Sequence changes in a minibinder against phosphoribosylformylglycinamidine synthase

The target is phosphoribosylformylglycinamidine synthase: MLMKHLMRGGTTMKFKALVFIRLRSQVDDSPGNAVRDACKRLSELDIKKLRLGKVIDIWIEAPDKEYAAKEVTRLSGRFLANTVMEDWYYELTEIDSFPQGVE

The minibinder starts from this sequence: EPEPVFNPSPDGKEDNVELVADYLERAAKRGVSEERVQRVARLIREAAKDPEKGREALEELREINPPLAAAFEKILAQ

Here is the predicted structure of the unmutated complex.
């Protein structure tokens, strides 16, 4: 219904999703531990803990915010995050225009 | 108006509330003092072990960030 309407030239809206992905607390973070060790050698800070994560910027054209959210949720859970090892959340904001280099 | 969406872990109550608290701290809005943000974030983190702190945090969030409050309420309900 909505998908077919859009394919026929229906109106769309622009969104920005910012997806944050972090390892679950019980998952070992060997790369993070290596970074922590290196930083401690080069810094006077007593770094007690350091864990790496991902931030993913997504620009989306969709008929409405509900559609965009459903698709970002699906992408996050199926492709962007390893749900065995990682937790994720995102924020979704309607925007007026895409950044340069996007149509 | 950013709308947060969380994927809570069934076994990760402390991780879940940490994500919500982290979001609140990153998305602090104009008109909410840093002290209030820090206090509410602390309540959120403590909610994993103290349901009354969760209720208190939810009441605060409904005033300062309603979309986040709705997301947090779902997390508390699991």
């Amino acid at each position: 219904m909505l998908m077919k309407h859009l394919m026929r030239g229906g109106t769309t809206m622009k969104f920005k999703a910012l997806v944050f992905i972090r390892l679950r607390s019980q998952v070992d973070d060997s790369p993070g531990n290596a970074v922590r060790d290196a930083c401690k050698r080069l810094s006077e800070l007593d770094i007690k803990k350091l864990r790496l994560g991902k931030v993913i910027d997504i620009w989306i054209e969709a008929p409405d915010k509900e559609y965009a959210a459903k698709e970002v949720t699906r992408l996050s859970g199926r492709f962007l995050a390893n749900t065995v090892m990682e937790d994720w959340y995102y924020e979704l904001t309607e925007i007026d225009s895409f950044p340069q280099g996007v149509e | 108006e950013p709308e947060p969406v969380f994927n809570p872990s069934p076994d990760g109550k402390e991780d879940n509330v940490e994500l919500v608290a982290d979001y609140l701290e990153r998305a602090a809005k104009r008109g909410v003092s840093e002290e209030r943000v820090q206090r509410v974030a602390r309540l959120i983190r403590e909610a994993a072990k103290d349901p009354e702190k969760g209720r208190e945090a939810l009441e605060e969030l409904r005033e300062i960030n309603p979309p986040l409050a709705a997301a947090f309420e779902k997390i508390l309900a699991q």

All structures and binding outcomes here are computational predictions, and none has been measured.

The starting binder has no reliably modelled position on the target, so its loop residue Ser9 has no contacts to describe. What does S9A do?

The variant ranks lower, and the parent sequence keeps Ser9. With alanine the binder still finds no definite placement, so contacts cannot explain the result.

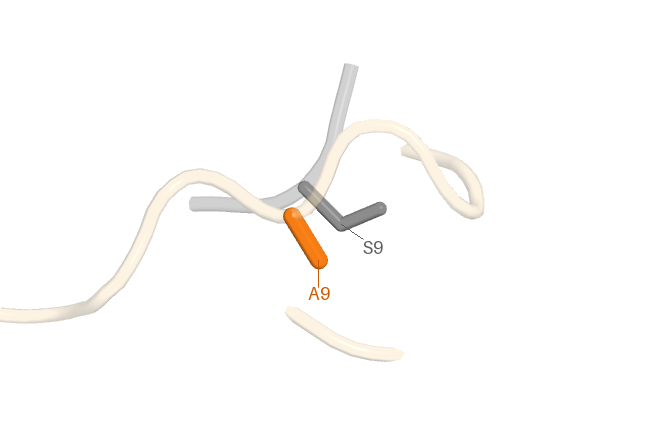
S9A, with the old binder laid onto the new pose and no target residue near enough to draw, in the colours of all the close-ups: old side chain gray, new one orange, target residues blue. Only one of the repeated predictions is pictured each time, with dashes for its possible hydrogen bonds; some don't hold up in repeat predictions, and the text doesn't count them.

Binder Pro4 lies in the first strand, likewise without dependable contacts. How does P4V compare?

It ranks higher and becomes the parent sequence. The binder now has a defined pose, although Val4 only grazes target Tyr89 and Tyr90. The gain probably comes through the backbone: proline lacks an amide hydrogen and often distorts strands, whereas valine favors an extended chain.

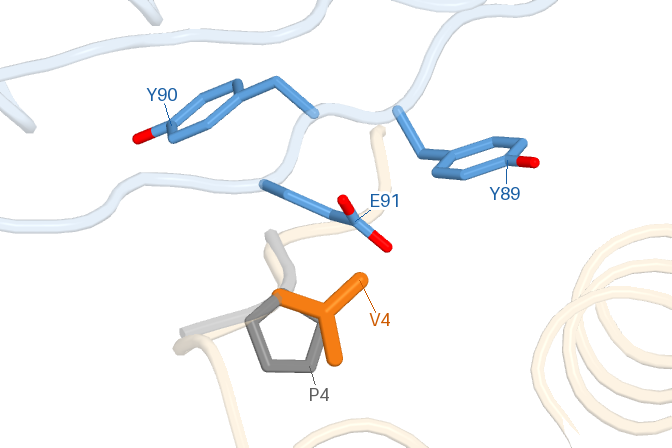
P4V, with target Tyr89, Tyr90 and Glu91.

Binder Val5 makes a backbone hydrogen bond with target Tyr90 and rests against that residue. What happens with V5K?

The result is a poorer predicted binder, so Val5 stays. The variant has no trustworthy pose. Lysine is long, flexible and charged, and it likely supports the strand and fits against the tyrosine less well than compact, beta-branched valine.

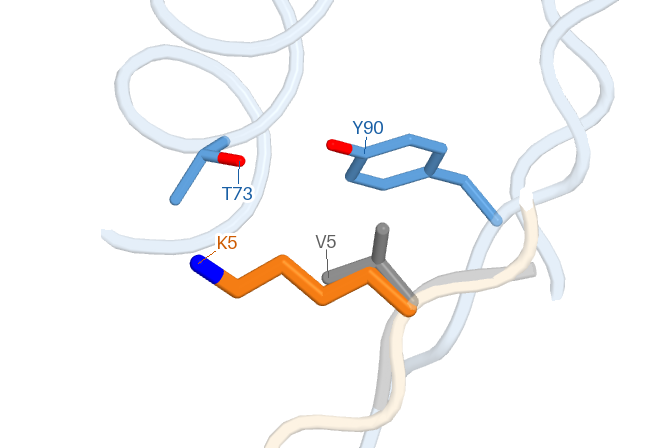
V5K, with target Thr73 and Tyr90.

In the binder's first helix, Tyr23 lies against target Tyr89 and Glu91 and hydrogen bonds to the glutamate. Where does Y23H rank?

It ranks lower, and Tyr23 is retained. The binder's placement becomes uncertain. Histidine can also form hydrogen bonds, but its smaller ring may be unable to reach Glu91 while covering Tyr89.

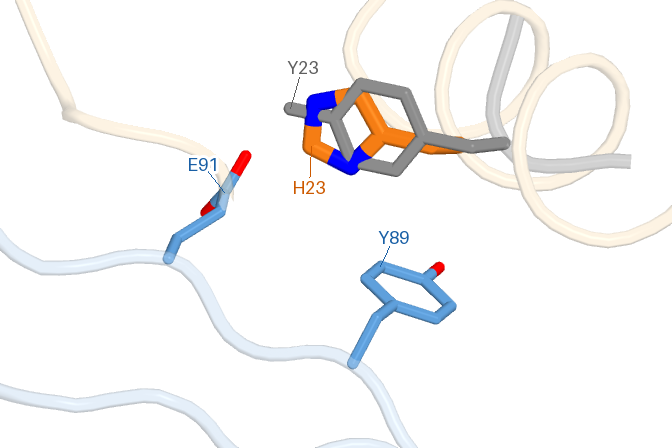
Y23H, with target Tyr89 and Glu91.

On the binder's strand, Glu3 touches target Lys65 and makes a backbone hydrogen bond with target Leu92. What comes of E3D?

This round yields a better predicted binder, and Asp3 is carried forward. It keeps the bond to Leu92 and forms a salt bridge with Lys65. Since the charge is unchanged, the shorter side chain presumably holds its carboxylate in a better position for the lysine.

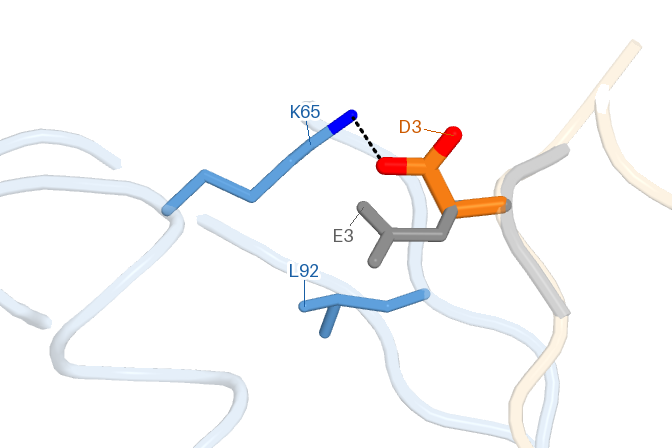
E3D, with target Lys65 and Leu92.

Just past the strand, binder Asn7 sits against target Trp88, and their backbones share a hydrogen bond. How does N7L fare?

It ranks far lower and is discarded. No convincing complex is modelled. Although leucine often pairs well with tryptophan, its forked, nonpolar end may be awkward to fit where the two backbones come together.

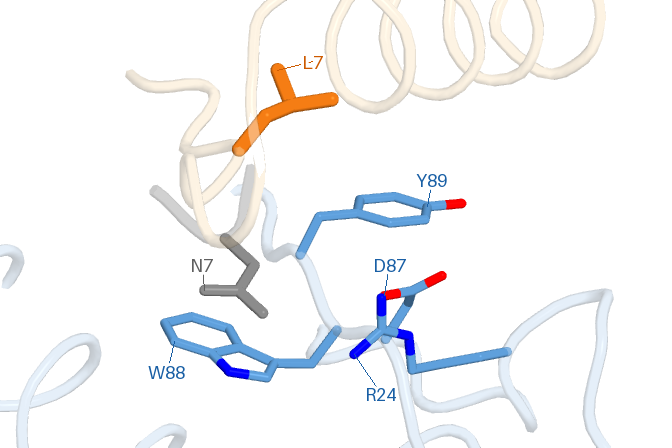
N7L, with target Arg24, Asp87, Trp88 and Tyr89.

Arg26, in the binder's first helix, hydrogen bonds to target Tyr89 but lies near the like charge of target Arg22. What is the effect of R26L?

The variant is a poorer predicted binder, leaving the parent sequence as it is. It has no settled position on the target. Leucine removes the repulsion, but a hydrophobic group may be ill suited to this charged neighborhood. Whether the lost hydrogen bond matters cannot be told from this round.

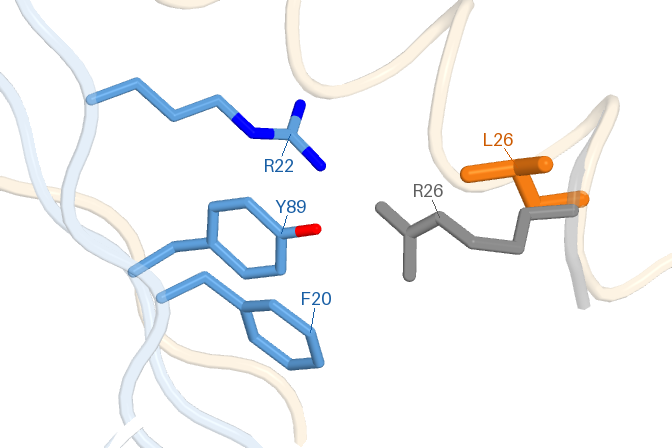
R26L, with target Phe20, Arg22 and Tyr89.

Binder Asn7 still pairs with target Trp88. In the binder's first helix, Asp15 hydrogen bonds to target Ser25 while sitting near negatively charged target Asp87, and Leu19 touches target Asp87 and Tyr89. What does N7A/D15N/L19V do?

The combination ranks higher, and all three changes enter the parent sequence. Ala7 preserves both the backbone bond and the packing with Trp88. Asn15 gives up Ser25 and hydrogen bonds to Asp87, Val19 touches only Asp87, and binder Arg26 loses its bond to Tyr89. Turning a repulsion into a hydrogen bond is a plausible source of the gain, but no change is tested alone.

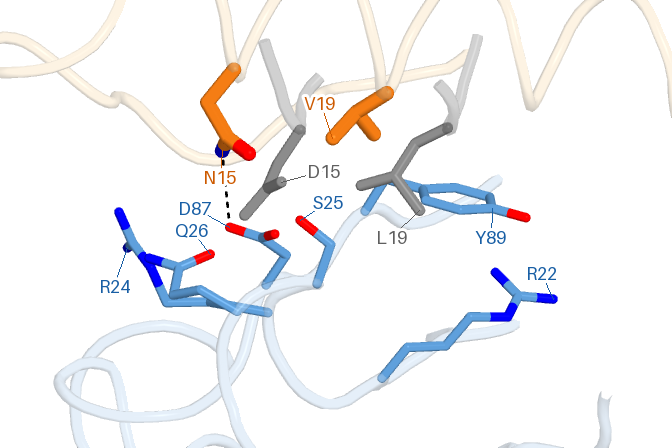
D15N and L19V, with target Arg22, Arg24, Ser25, Gln26, Asp87 and Tyr89.

Binder Val5 continues to meet target Tyr90 through packing and a backbone hydrogen bond. How does V5M compare?

It ranks lower, so valine remains. Met5 makes the same kinds of contact, which leaves the loss unexplained by contacts alone. Methionine and lysine both lack valine's beta branching, suggesting that this position favors a short side chain that steadies the strand.

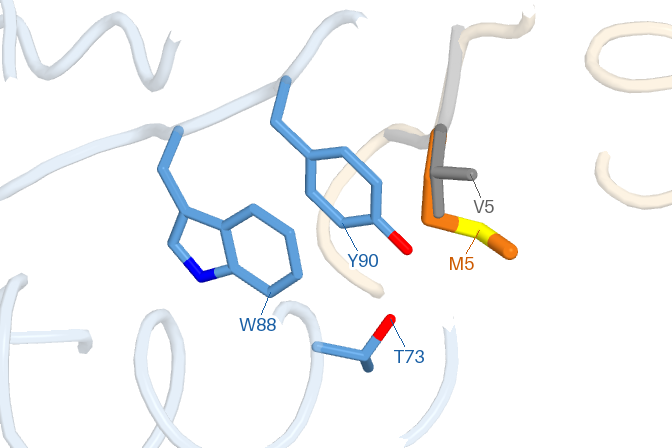
V5M, with target Thr73, Trp88 and Tyr90.

Glu56, in the binder's third helix, has no lasting contact with the target. What follows from E56Q?

The ranking is essentially unchanged, and the change is not adopted in this round. Gln56 makes no consistent contact either, so the charge here seems to matter little.

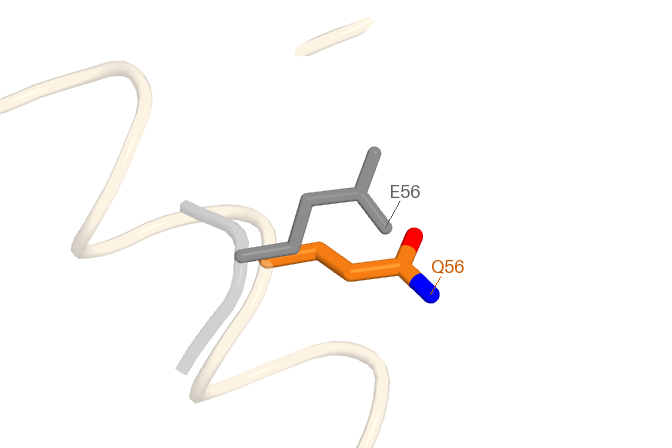
E56Q, with no target residue near enough to draw.

Binder Asn16 and Glu56 have no stable target partners, Val19 touches target Asp87, and Arg26 remains close to target Arg22. Where does N16Q/V19M/R26D/E56Q rank?

It ranks higher, and all four changes are kept. Met19 lies against Asp87, while Gln16, Asp26 and Gln56 make no persistent contacts. Removing the positive charge near Arg22 while keeping the site polar, as leucine did not, may help, and so may methionine's longer reach. Their shares cannot be separated, though E56Q alone made little difference.

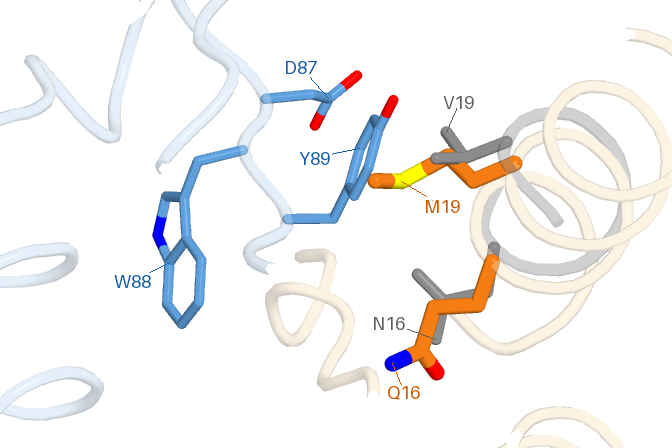
V19M and N16Q, with target Asp87, Trp88 and Tyr89.

Binder Val4 brushes target Tyr89 and Tyr90, while binder Asn15 hydrogen bonds to target Asp87 and Met19 leans on that same aspartate. What happens with V4M/N15F/M19V?

This is a far poorer predicted binder, and none of the changes is retained. The complex loses its defined arrangement. Phenylalanine cannot replace asparagine's hydrogen bond, and methionine may support the strand less well. Val19 was tolerated earlier, making the other two changes likelier causes, but neither is isolated.

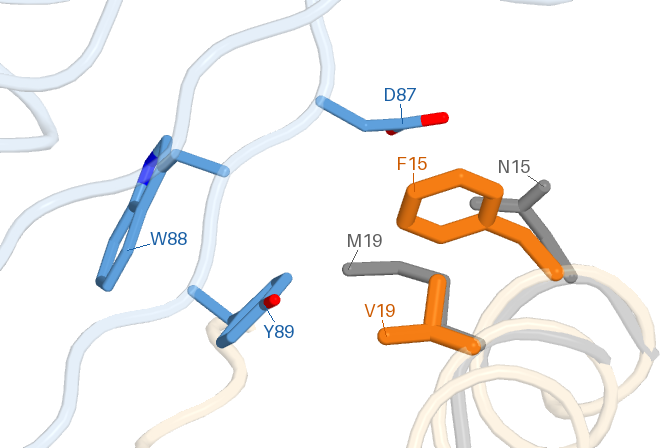
N15F and M19V, with the variant laid onto the earlier design's pose beside target Asp87, Trp88 and Tyr89.

Phe6, on the binder's strand, presses against target Tyr89. How does F6Y fare?

It ranks far lower, and the parent sequence keeps Phe6. With just one added hydroxyl, the binder can no longer be placed reliably. The ring's tip may occupy a snug, nonpolar space that offers a hydroxyl neither room nor a partner.

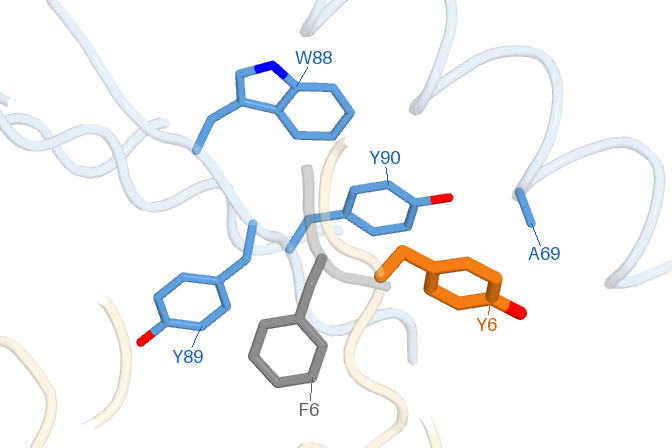
F6Y, with target Ala69, Trp88, Tyr89 and Tyr90.

Ala28 sits in a binder loop and makes no regular contact with the target. What does A28P do?

A better predicted binder results, and Pro28 joins the parent sequence. It has no steady target partner either, so contacts do not explain the gain. Proline might stiffen the loop and help hold the binder's fold.

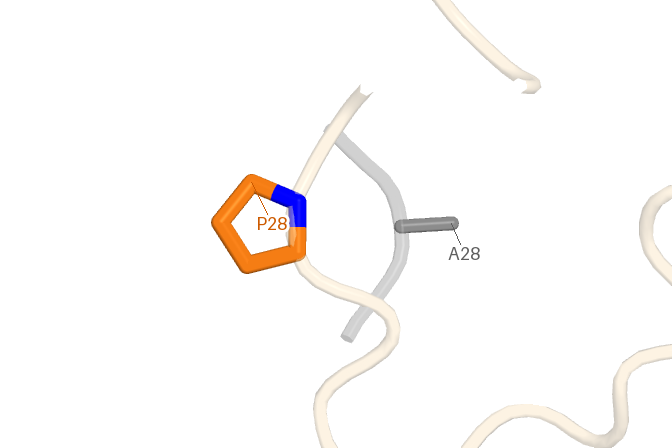
A28P, with no target residue near enough to draw.

Binder Asp3 forms a salt bridge with target Lys65 and a backbone bond with target Leu92. Binder Val4 skims target Tyr89 and Tyr90, and Ala71, in the binder's fourth helix, has no stable contact. How does D3E/V4P/A71S compare?

It ranks far lower and is set aside. Glu3 loses both partners and only grazes Tyr90, Pro4 lightly touches target Tyr89, Tyr90 and Glu91, and Ser71 gains no lasting contact. Two of these changes undo earlier gains, so a loosened strand is the likely cause, although a contribution from A71S cannot be excluded.

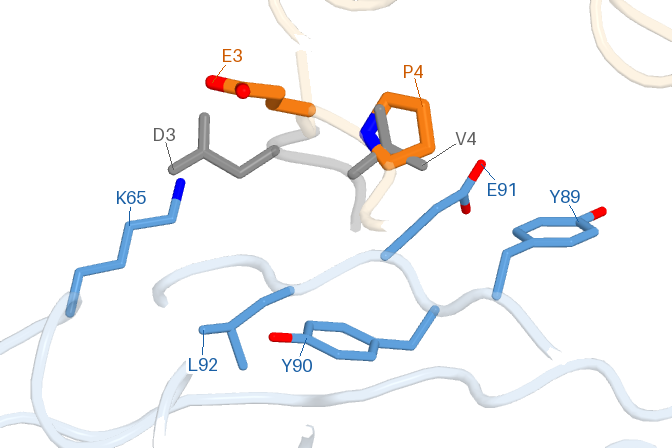
D3E and V4P, with target Lys65, Tyr89, Tyr90, Glu91 and Leu92.

Binder Phe6 still rests on target Tyr89. What is the result of F6K?

The variant is a far poorer predicted binder, so phenylalanine stays. No dependable pose is found. Lysine removes the ring and adds a charge. Together with F6Y, this suggests that the site tolerates a polar end on the side chain poorly.

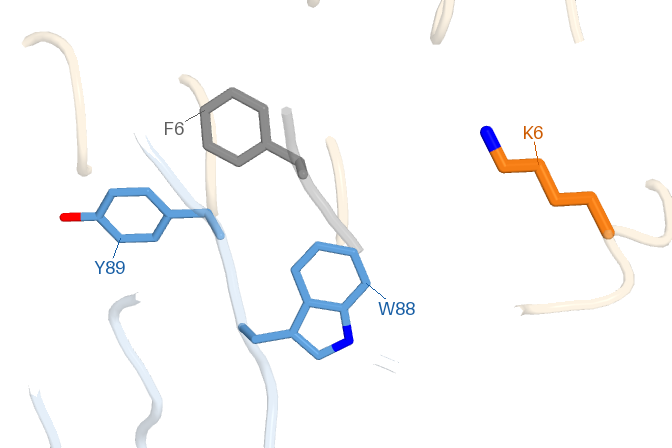
F6K, with the variant laid onto the earlier design's pose beside target Trp88 and Tyr89.

The best design overall carries E3D/P4V/N7A/D15N/N16Q/L19M/R26D/A28P/E56Q. It ranks far higher than the start and has a confidently predicted interface.

Its sequence is: EPDVVFAPSPDGKENQVEMVADYLEDAPKRGVSEERVQRVARLIREAAKDPEKGRQALEELREINPPLAAAFEKILAQ

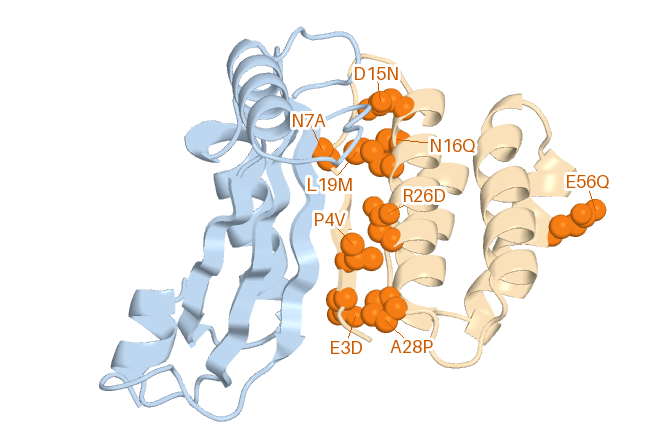
The whole final complex, with the target pale blue, the binder pale orange and the side chains that differ from the start as orange spheres.

The predictions favor a binder that lays a strand alongside the target's strand from Trp88 to Leu92, with backbone hydrogen bonds from binder positions 3, 5 and 7. Aspartate suits position 3, where it pairs with target Lys65. Valine suits positions 4 and 5, probably by keeping the chain extended. Position 6 favors phenylalanine against target Tyr89, and a small alanine suffices at position 7 beside target Trp88. On either side, binder Pro2 touches target Glu91, while binder Pro10 packs against target Arg24 and Asp11 forms a salt bridge with it.

The binder's first helix supplies the rest of the modelled interface. Tyr23 spans target Tyr89 and Glu91, while a neutral hydrogen bond donor, Asn15, and a nonpolar side chain, Met19, meet target Asp87. The higher-ranking designs also shed like charges near target Asp87 and Arg22, though that evidence, like the evidence for Ala7 and Met19, comes from combined changes. Proline is favored at binder position 28 without any steady contact.

In the binder, the predictions argue against proline at position 4, long flexible side chains at 5, leucine at 26 and histidine at 23. Among single changes, they argue most strongly against leucine at position 7 and a hydroxyl or positive charge at position 6.